The target was the tetratrico peptide repeat group 5 domain-containing protein from Exiguobacterium.

Target sequence: MEQQIFVRLKTEAPPTGTAPFDWTEVSRLRQEKQYTVTKDVVATYIRQAPDDPFVNYQMAWCHDSLGEESAAVPYYVQAITPGLIPPYLQQQAYIGLGSTYRALGRYAEAEETLTAGLVRFPNHPVLQTFYQN

Starting minibinder sequence: FSGMSREEAKRLIERLLKSRGFLTAAVLAAQMLEAAPSEETKEAFRRVESVYEEGREKMKSPELKLILDTLFRYYRKLVR

Predicted starting complex, target first:
């Protein structure tokens, strides 16, 4: 349930406001479960735009899809950089980082990250299932 | 931060600071500052930064610390 909610939000993240990369192809490769190929493609994008929050978010997602949660953390952190990330992508980055922390057993960090996402987007119905008033 | 009054947000910030919930407090204070720039919201943000700096070295998460340091660096120009 909790994992299903995070996966759906990641899958539906819009590919806007980023460098001109082929995100439709990345989405197709991911849908076909070609996770290693997807990571290789996004790695070429990272080399071209290493500080781009959306590209870093996509790389974090690639690592998560391969079960490489520890490797995903720094990419999520880079994607959360204030002032460089659109509001909709920042929400997805908070959810991704929080989900990754839970998978790693780092529950205090997960709670802090998810709670921060809830205060920023308190009316999001999916996120409210993880936060009790 | 729709659905939450300014007074509710300030009370929540104080609870978060007491429990060392610095990231949540900082995000909330930043939202208040962005939504309604004023001396009140600037003061609330500066207070969160001050309490964070006092507790920063005791934080166990280098990743959350990096996010917070970056957040305060970015917003500092808006509160000065």

The structures and binding effects described here, however plausible, were computed rather than measured.

## Round 1: T24V and T70R

Together, T24V and T70R greatly improved predicted binding, and the pair became part of the working design. In binder helix 2, V24 kept the threonine's packing against target T115 and A116 but not V119. In helix 4, T70 had only grazed target T81 and P82, whereas the longer R70 hydrogen-bonded to Q78 and the V77 backbone and lay against P82. Binder L71 lost its contact with P82. The new hydrogen bonds may have contributed, but neither substitution was tested alone.

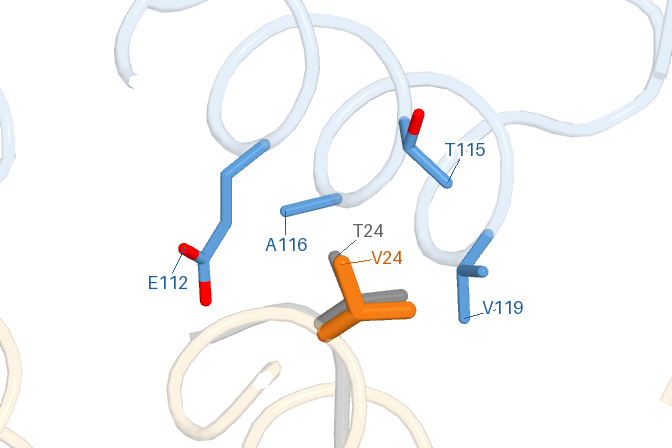
T24V with target E112, T115, A116 and V119, showing the old side chain in gray, the new one in orange and target residues in blue. These views use one predicted model apiece and draw its polar contacts as dashes; the text counts only contacts that most of the models share.

## Round 2: E63D

E63D left predicted binding essentially unchanged and was not kept. The shorter carboxylate in helix 4 retained the salt bridge to target R106, the packing on V77 and the proximity to the like-charged E109. It exchanged contact with V73 for a hydrogen bond to Y101. Binder R20 also reached target E111 and Y131, without net benefit.

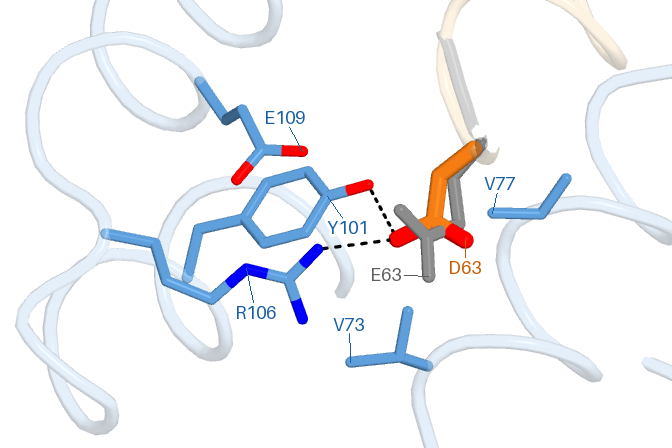
E63D with target V73, V77, Y101, R106 and E109.

## Round 3: G21R

With G21R, computed binding went up, and the substitution joined the working design. G21, in the loop before helix 2, had made little contact with target E112. The arginine packed against that glutamate and formed a salt bridge with it, while binder V24 gained a backbone hydrogen bond to it. The backbones of binder F22 and L23 already bonded to E112, so the positive charge probably reinforced an existing anchor at the start of the helix.

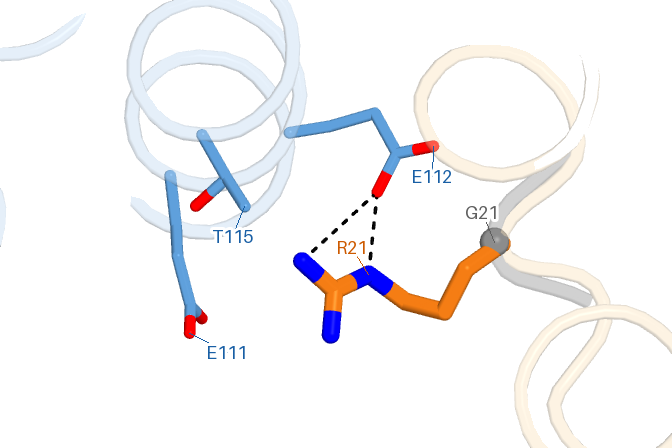
G21R with target E111, E112 and T115.

## Round 4: V24Y

V24Y made the binder far less likely to bind, by the model, and V24 was retained. The tyrosine touched target T115 and V119 but lost the valine's contacts with A116 and E112, including the backbone hydrogen bond. Binder R21 also came away from E112, and R70 from Q78; a new salt bridge between binder E34 and target R120 did not compensate. The ring was probably too large to let the helix sit closely.

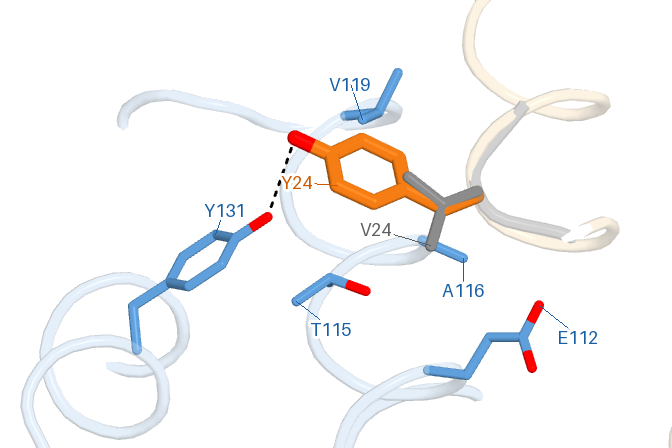
V24Y with target E112, T115, A116, V119 and Y131.

## Round 5: L23F

Predicted binding was about the same with L23F, which was not adopted. The phenylalanine preserved the leucine's backbone hydrogen bond to target E112 and its packing on E112 and A116, and additionally reached Y94 and T113. This site evidently had room for a larger hydrophobic group, although filling it brought no advantage.

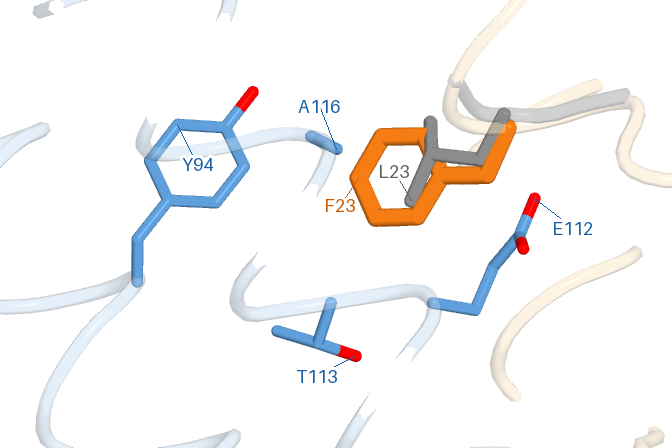
L23F with target Y94, E112, T113 and A116.

## Round 6: L71E

L71E was expected to enhance affinity and was carried forward. By this stage L71, in helix 4, only brushed target P82. The glutamate instead formed a salt bridge with target R120, while binder Q31 lost a hydrogen bond to that residue. Turning an underused hydrophobic side chain into a charge partner likely accounted for the gain.

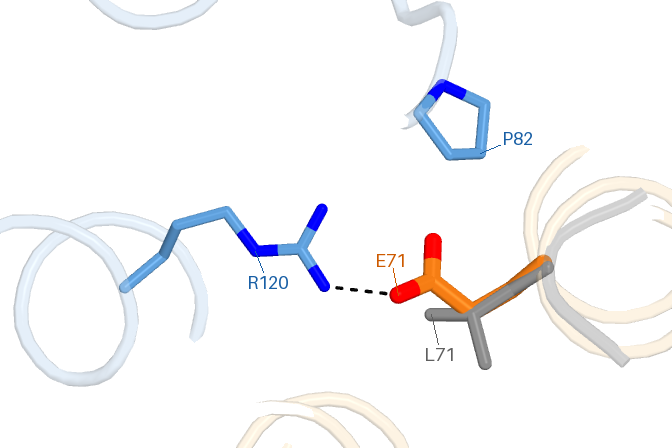
L71E with target P82 and R120.

## Round 7: L66R

L66R had no appreciable effect on computed binding, so the working design kept L66. Both side chains packed from helix 4 against target V77. The aliphatic part of the arginine presumably stood in for the leucine, while its charge found no partner on the target.

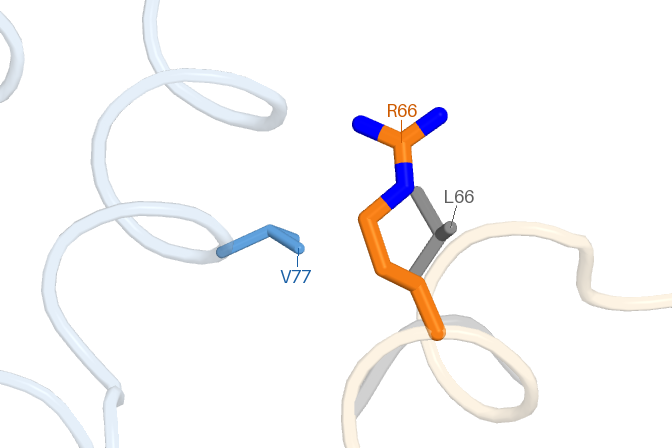
L66R with target V77.

## Round 8: F22Y

The F22Y variant was about as likely to bind as the working design, by the model, and was set aside. Either aromatic residue hydrogen-bonded to target E112 through its backbone, and the added hydroxyl made no target contact. Binder Q31 picked up a hydrogen bond to the target V119 backbone, to little effect.

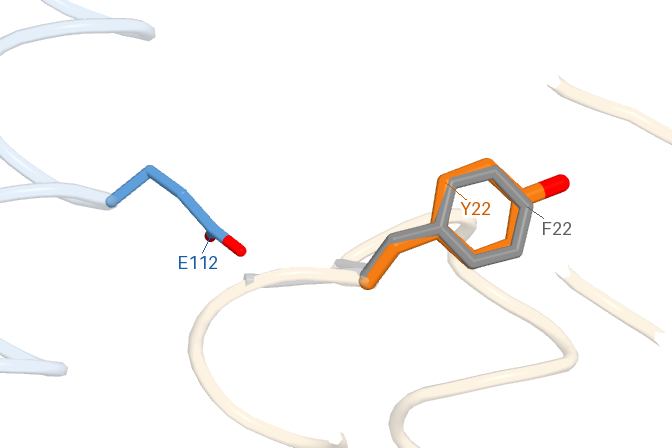
F22Y with target E112.

## Round 9: E63F

Computed binding went down sharply with E63F, which was discarded. The phenylalanine packed on target V73, P74 and V77 but could not form the salt bridge to R106. Removing the like-charge contact with E109 did not offset the change. A bulky nonpolar ring may have been poorly suited to a position beside these two charged residues.

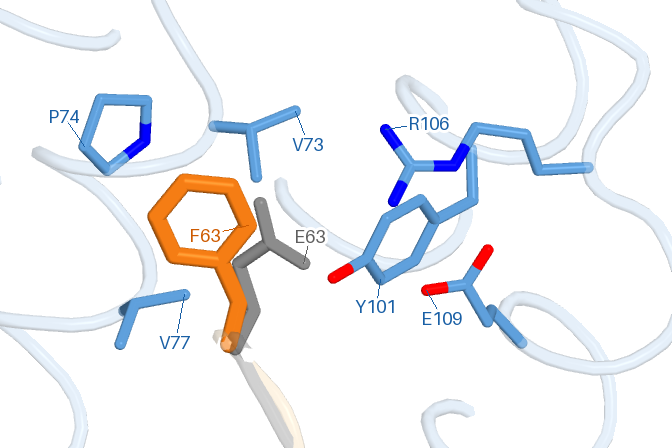
E63F with target V73, P74, V77, Y101, R106 and E109.

## Round 10: R70A

R70A reduced predicted binding, and the arginine stayed. In the working design, R70 hydrogen-bonded to the backbone of target V77 and I80 and packed on P82; the alanine touched only T81. The binder shifted, with its Y74 leaving target P82 and G83 and its V27 meeting A116. This suggested that R70 helped hold helix 4 against the target loop, though it did not establish how the gain in round 1 was shared.

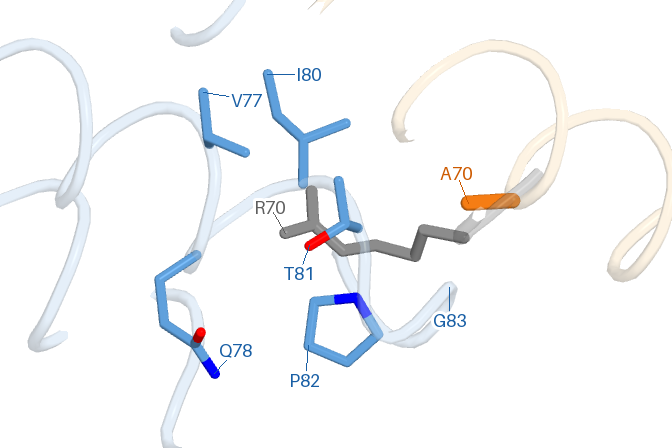
R70A with target V77, Q78, I80, T81, P82 and G83.

## Round 11: Q31V and E63N

Combining Q31V with E63N left computed binding level, and neither was kept. In helix 2, V31 gave up the glutamine's backbone-directed hydrogen bond and packing at target R120, while binder V27 gained contact with A116. N63 still touched target V77 but lost V73, the R106 salt bridge and the like-charge contact with E109. Unless the substitutions offset each other, the salt bridge was dispensable, and the penalty of E63F more likely reflected bulk or hydrophobicity.

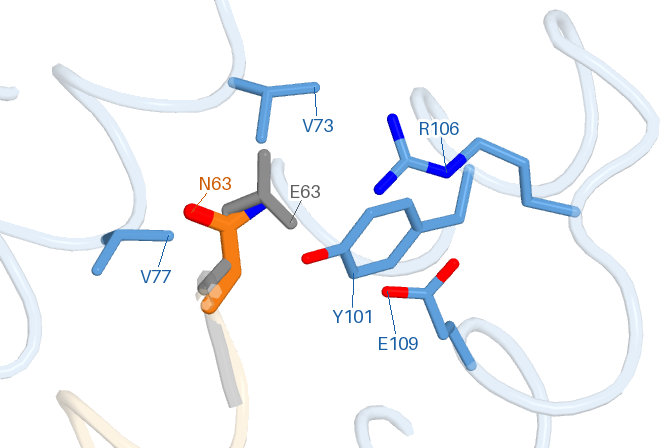
E63N with target V73, V77, Y101, R106 and E109.

## Round 12: L64H

L64H was not expected to alter affinity and was left out. Like the leucine, the histidine packed from helix 4 on target E109 and E112, and it added a hydrogen bond to T113. That bond may only have repaid the cost of removing water from a more polar side chain.

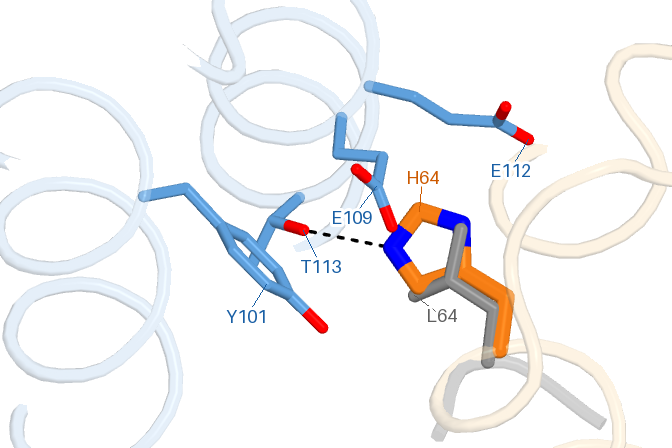
L64H with target Y101, E109, E112 and T113.

## Round 13: L23I and R70Y

The variant carrying L23I and R70Y was much less likely to bind, by the model, and was rejected. No reliable binding arrangement emerged, so its contacts could not be assessed. The substitutions altered both L23, which lay on target E112 and A116, and R70, which bonded to the V77 and I80 backbone. Either or both could have been responsible.

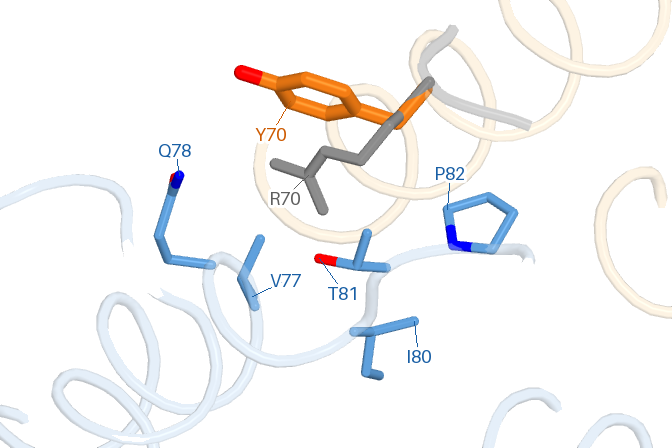
R70Y, with the variant laid onto the earlier design's pose, beside target V77, Q78, I80, T81 and P82.

## Round 14: L23E

L23E was expected to reduce affinity substantially and was dropped. The glutamate scarcely touched target E112 and A116, and the backbone hydrogen bond was lost. Binder R21 separated from E112 and F1 from V119, while binder K60 moved onto target A108 and E112. Since leucine and phenylalanine were both accommodated, the likely problem was a negative charge placed in a hydrophobic contact next to E112.

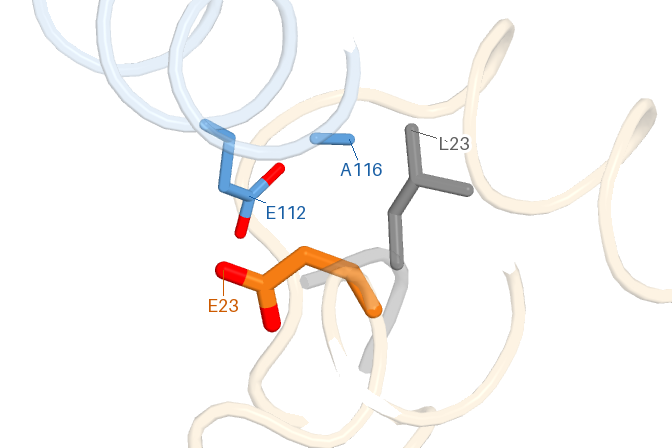
L23E with target E112 and A116.

## Round 15: F22A

Predicted binding fell steeply with F22A, so F22 remained. The alanine made no consistent target contact, and binder R21 and F1 lost their contacts with E112 and V119, respectively. New contacts from binder M4 to target P122, and from K60 to A108 and E112, did not make up for this. Because F22 had engaged the target only through its backbone, its contacts did not readily explain the loss. The ring may have supported the binder's own structure here, as tyrosine also could.

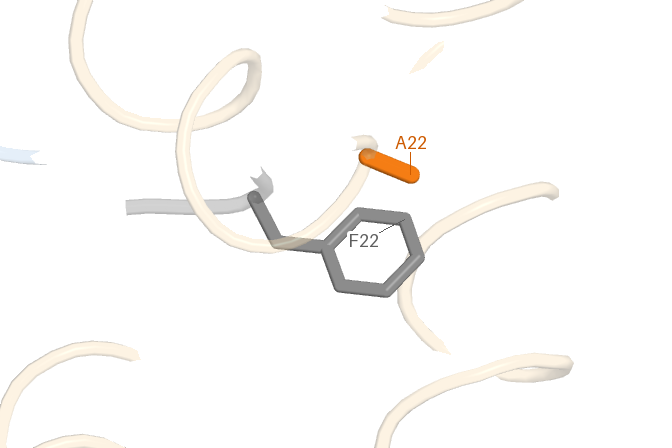
F22A, with the old binder laid onto the new pose and no target residue close enough to be drawn.

## Round 16: F22Y and E43A

Pairing F22Y with E43A produced no clear change in computed binding, and the working design stood. Y22 now made only slight contact with target E112, and binder Q31 again bonded to the V119 backbone. Position 43, in helix 3, had no lasting target contact as either glutamate or alanine.

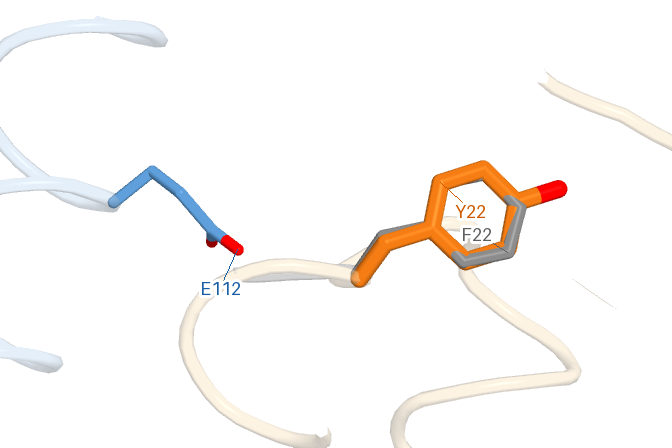
F22Y, with the old binder laid onto the new pose, beside target E112.

## Round 17: A30E

With A30E, predicted binding was unchanged, and the substitution was not retained. A30, in helix 2, had hardly reached target R120, whereas the glutamate formed a salt bridge with it. Binder E71 already paired with R120, which may explain why a second carboxylate added little.

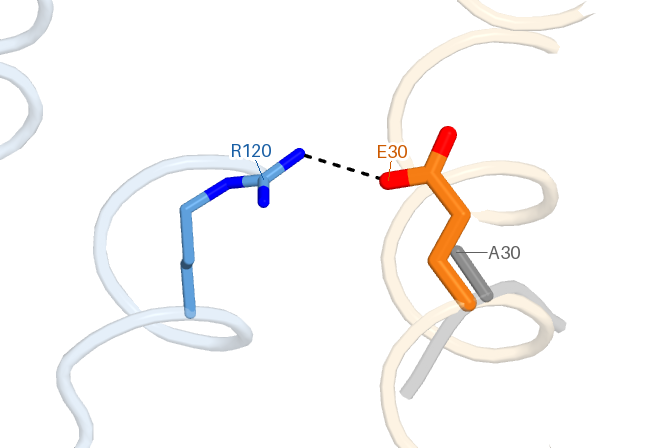
A30E with target R120.

## Round 18: F1L and E63N

Computed binding held steady when F1L was combined with E63N, and neither was adopted. At the binder's N-terminus, leucine packed on target V119 as phenylalanine had. N63 again kept only the V77 contact, supporting the inference that a modest polar residue could serve here without the R106 salt bridge.

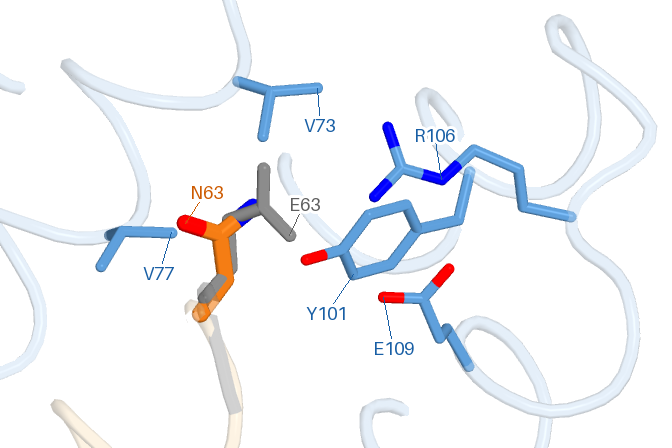
E63N with target V73, V77, Y101, R106 and E109.

## Round 19: V24L

V24L markedly reduced predicted binding and was not kept. The leucine retained the backbone hydrogen bond to target E112 and the packing on E112, T115 and A116. However, binder R21 lost its packing and salt bridge with E112, and L64 left E109, although V27 gained contact with A116. As with tyrosine, the extra bulk appeared to disturb neighboring interactions.

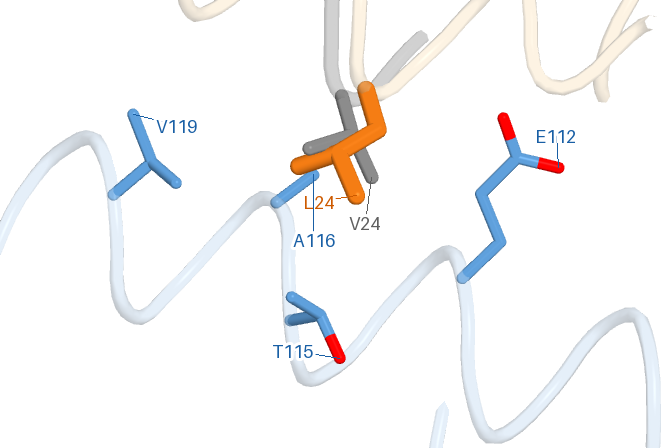
V24L with target E112, T115, A116 and V119.

## Final design and target preferences

The best design was the working design from round 6, carrying G21R, T24V, T70R and L71E. It had a confidently modelled interface and was far more likely to bind than the starting design, by the model.

Final sequence: FSGMSREEAKRLIERLLKSRRFLVAAVLAAQMLEAAPSEETKEAFRRVESVYEEGREKMKSPELKLILDREFRYYRKLVR

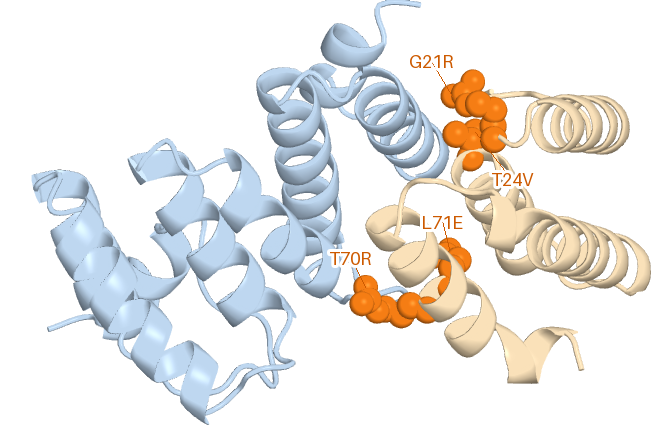
The final complex, with the target in pale blue, the binder in pale orange and side chains that differ from the start as orange spheres.

The predictions favored an interface built around target E112, which accepted backbone hydrogen bonds from binder residues 22 to 24 and a salt bridge from R21. Within this segment, they favored an aromatic residue at 22, leucine or phenylalanine at 23, and a compact valine at 24 against target T115 and A116. Binder F1, V27 and L28 covered target V119.

On helix 4, the predictions favored arginine at 70, reaching the backbone of target V77 and I80, and glutamate at 71, pairing with R120. Binder I67 and Y74 added packing from target V77 to G83. Position 63 accepted an acidic residue or, in paired substitutions, asparagine; position 64 tolerated histidine and position 66 arginine.

The changes to avoid, according to the predictions, were alanine at 22 or 70, a negative charge at 23, larger side chains at 24 and phenylalanine at 63. Additional contacts often brought no computed gain, and several of the largest losses coincided with disruption of the contacts around target E112.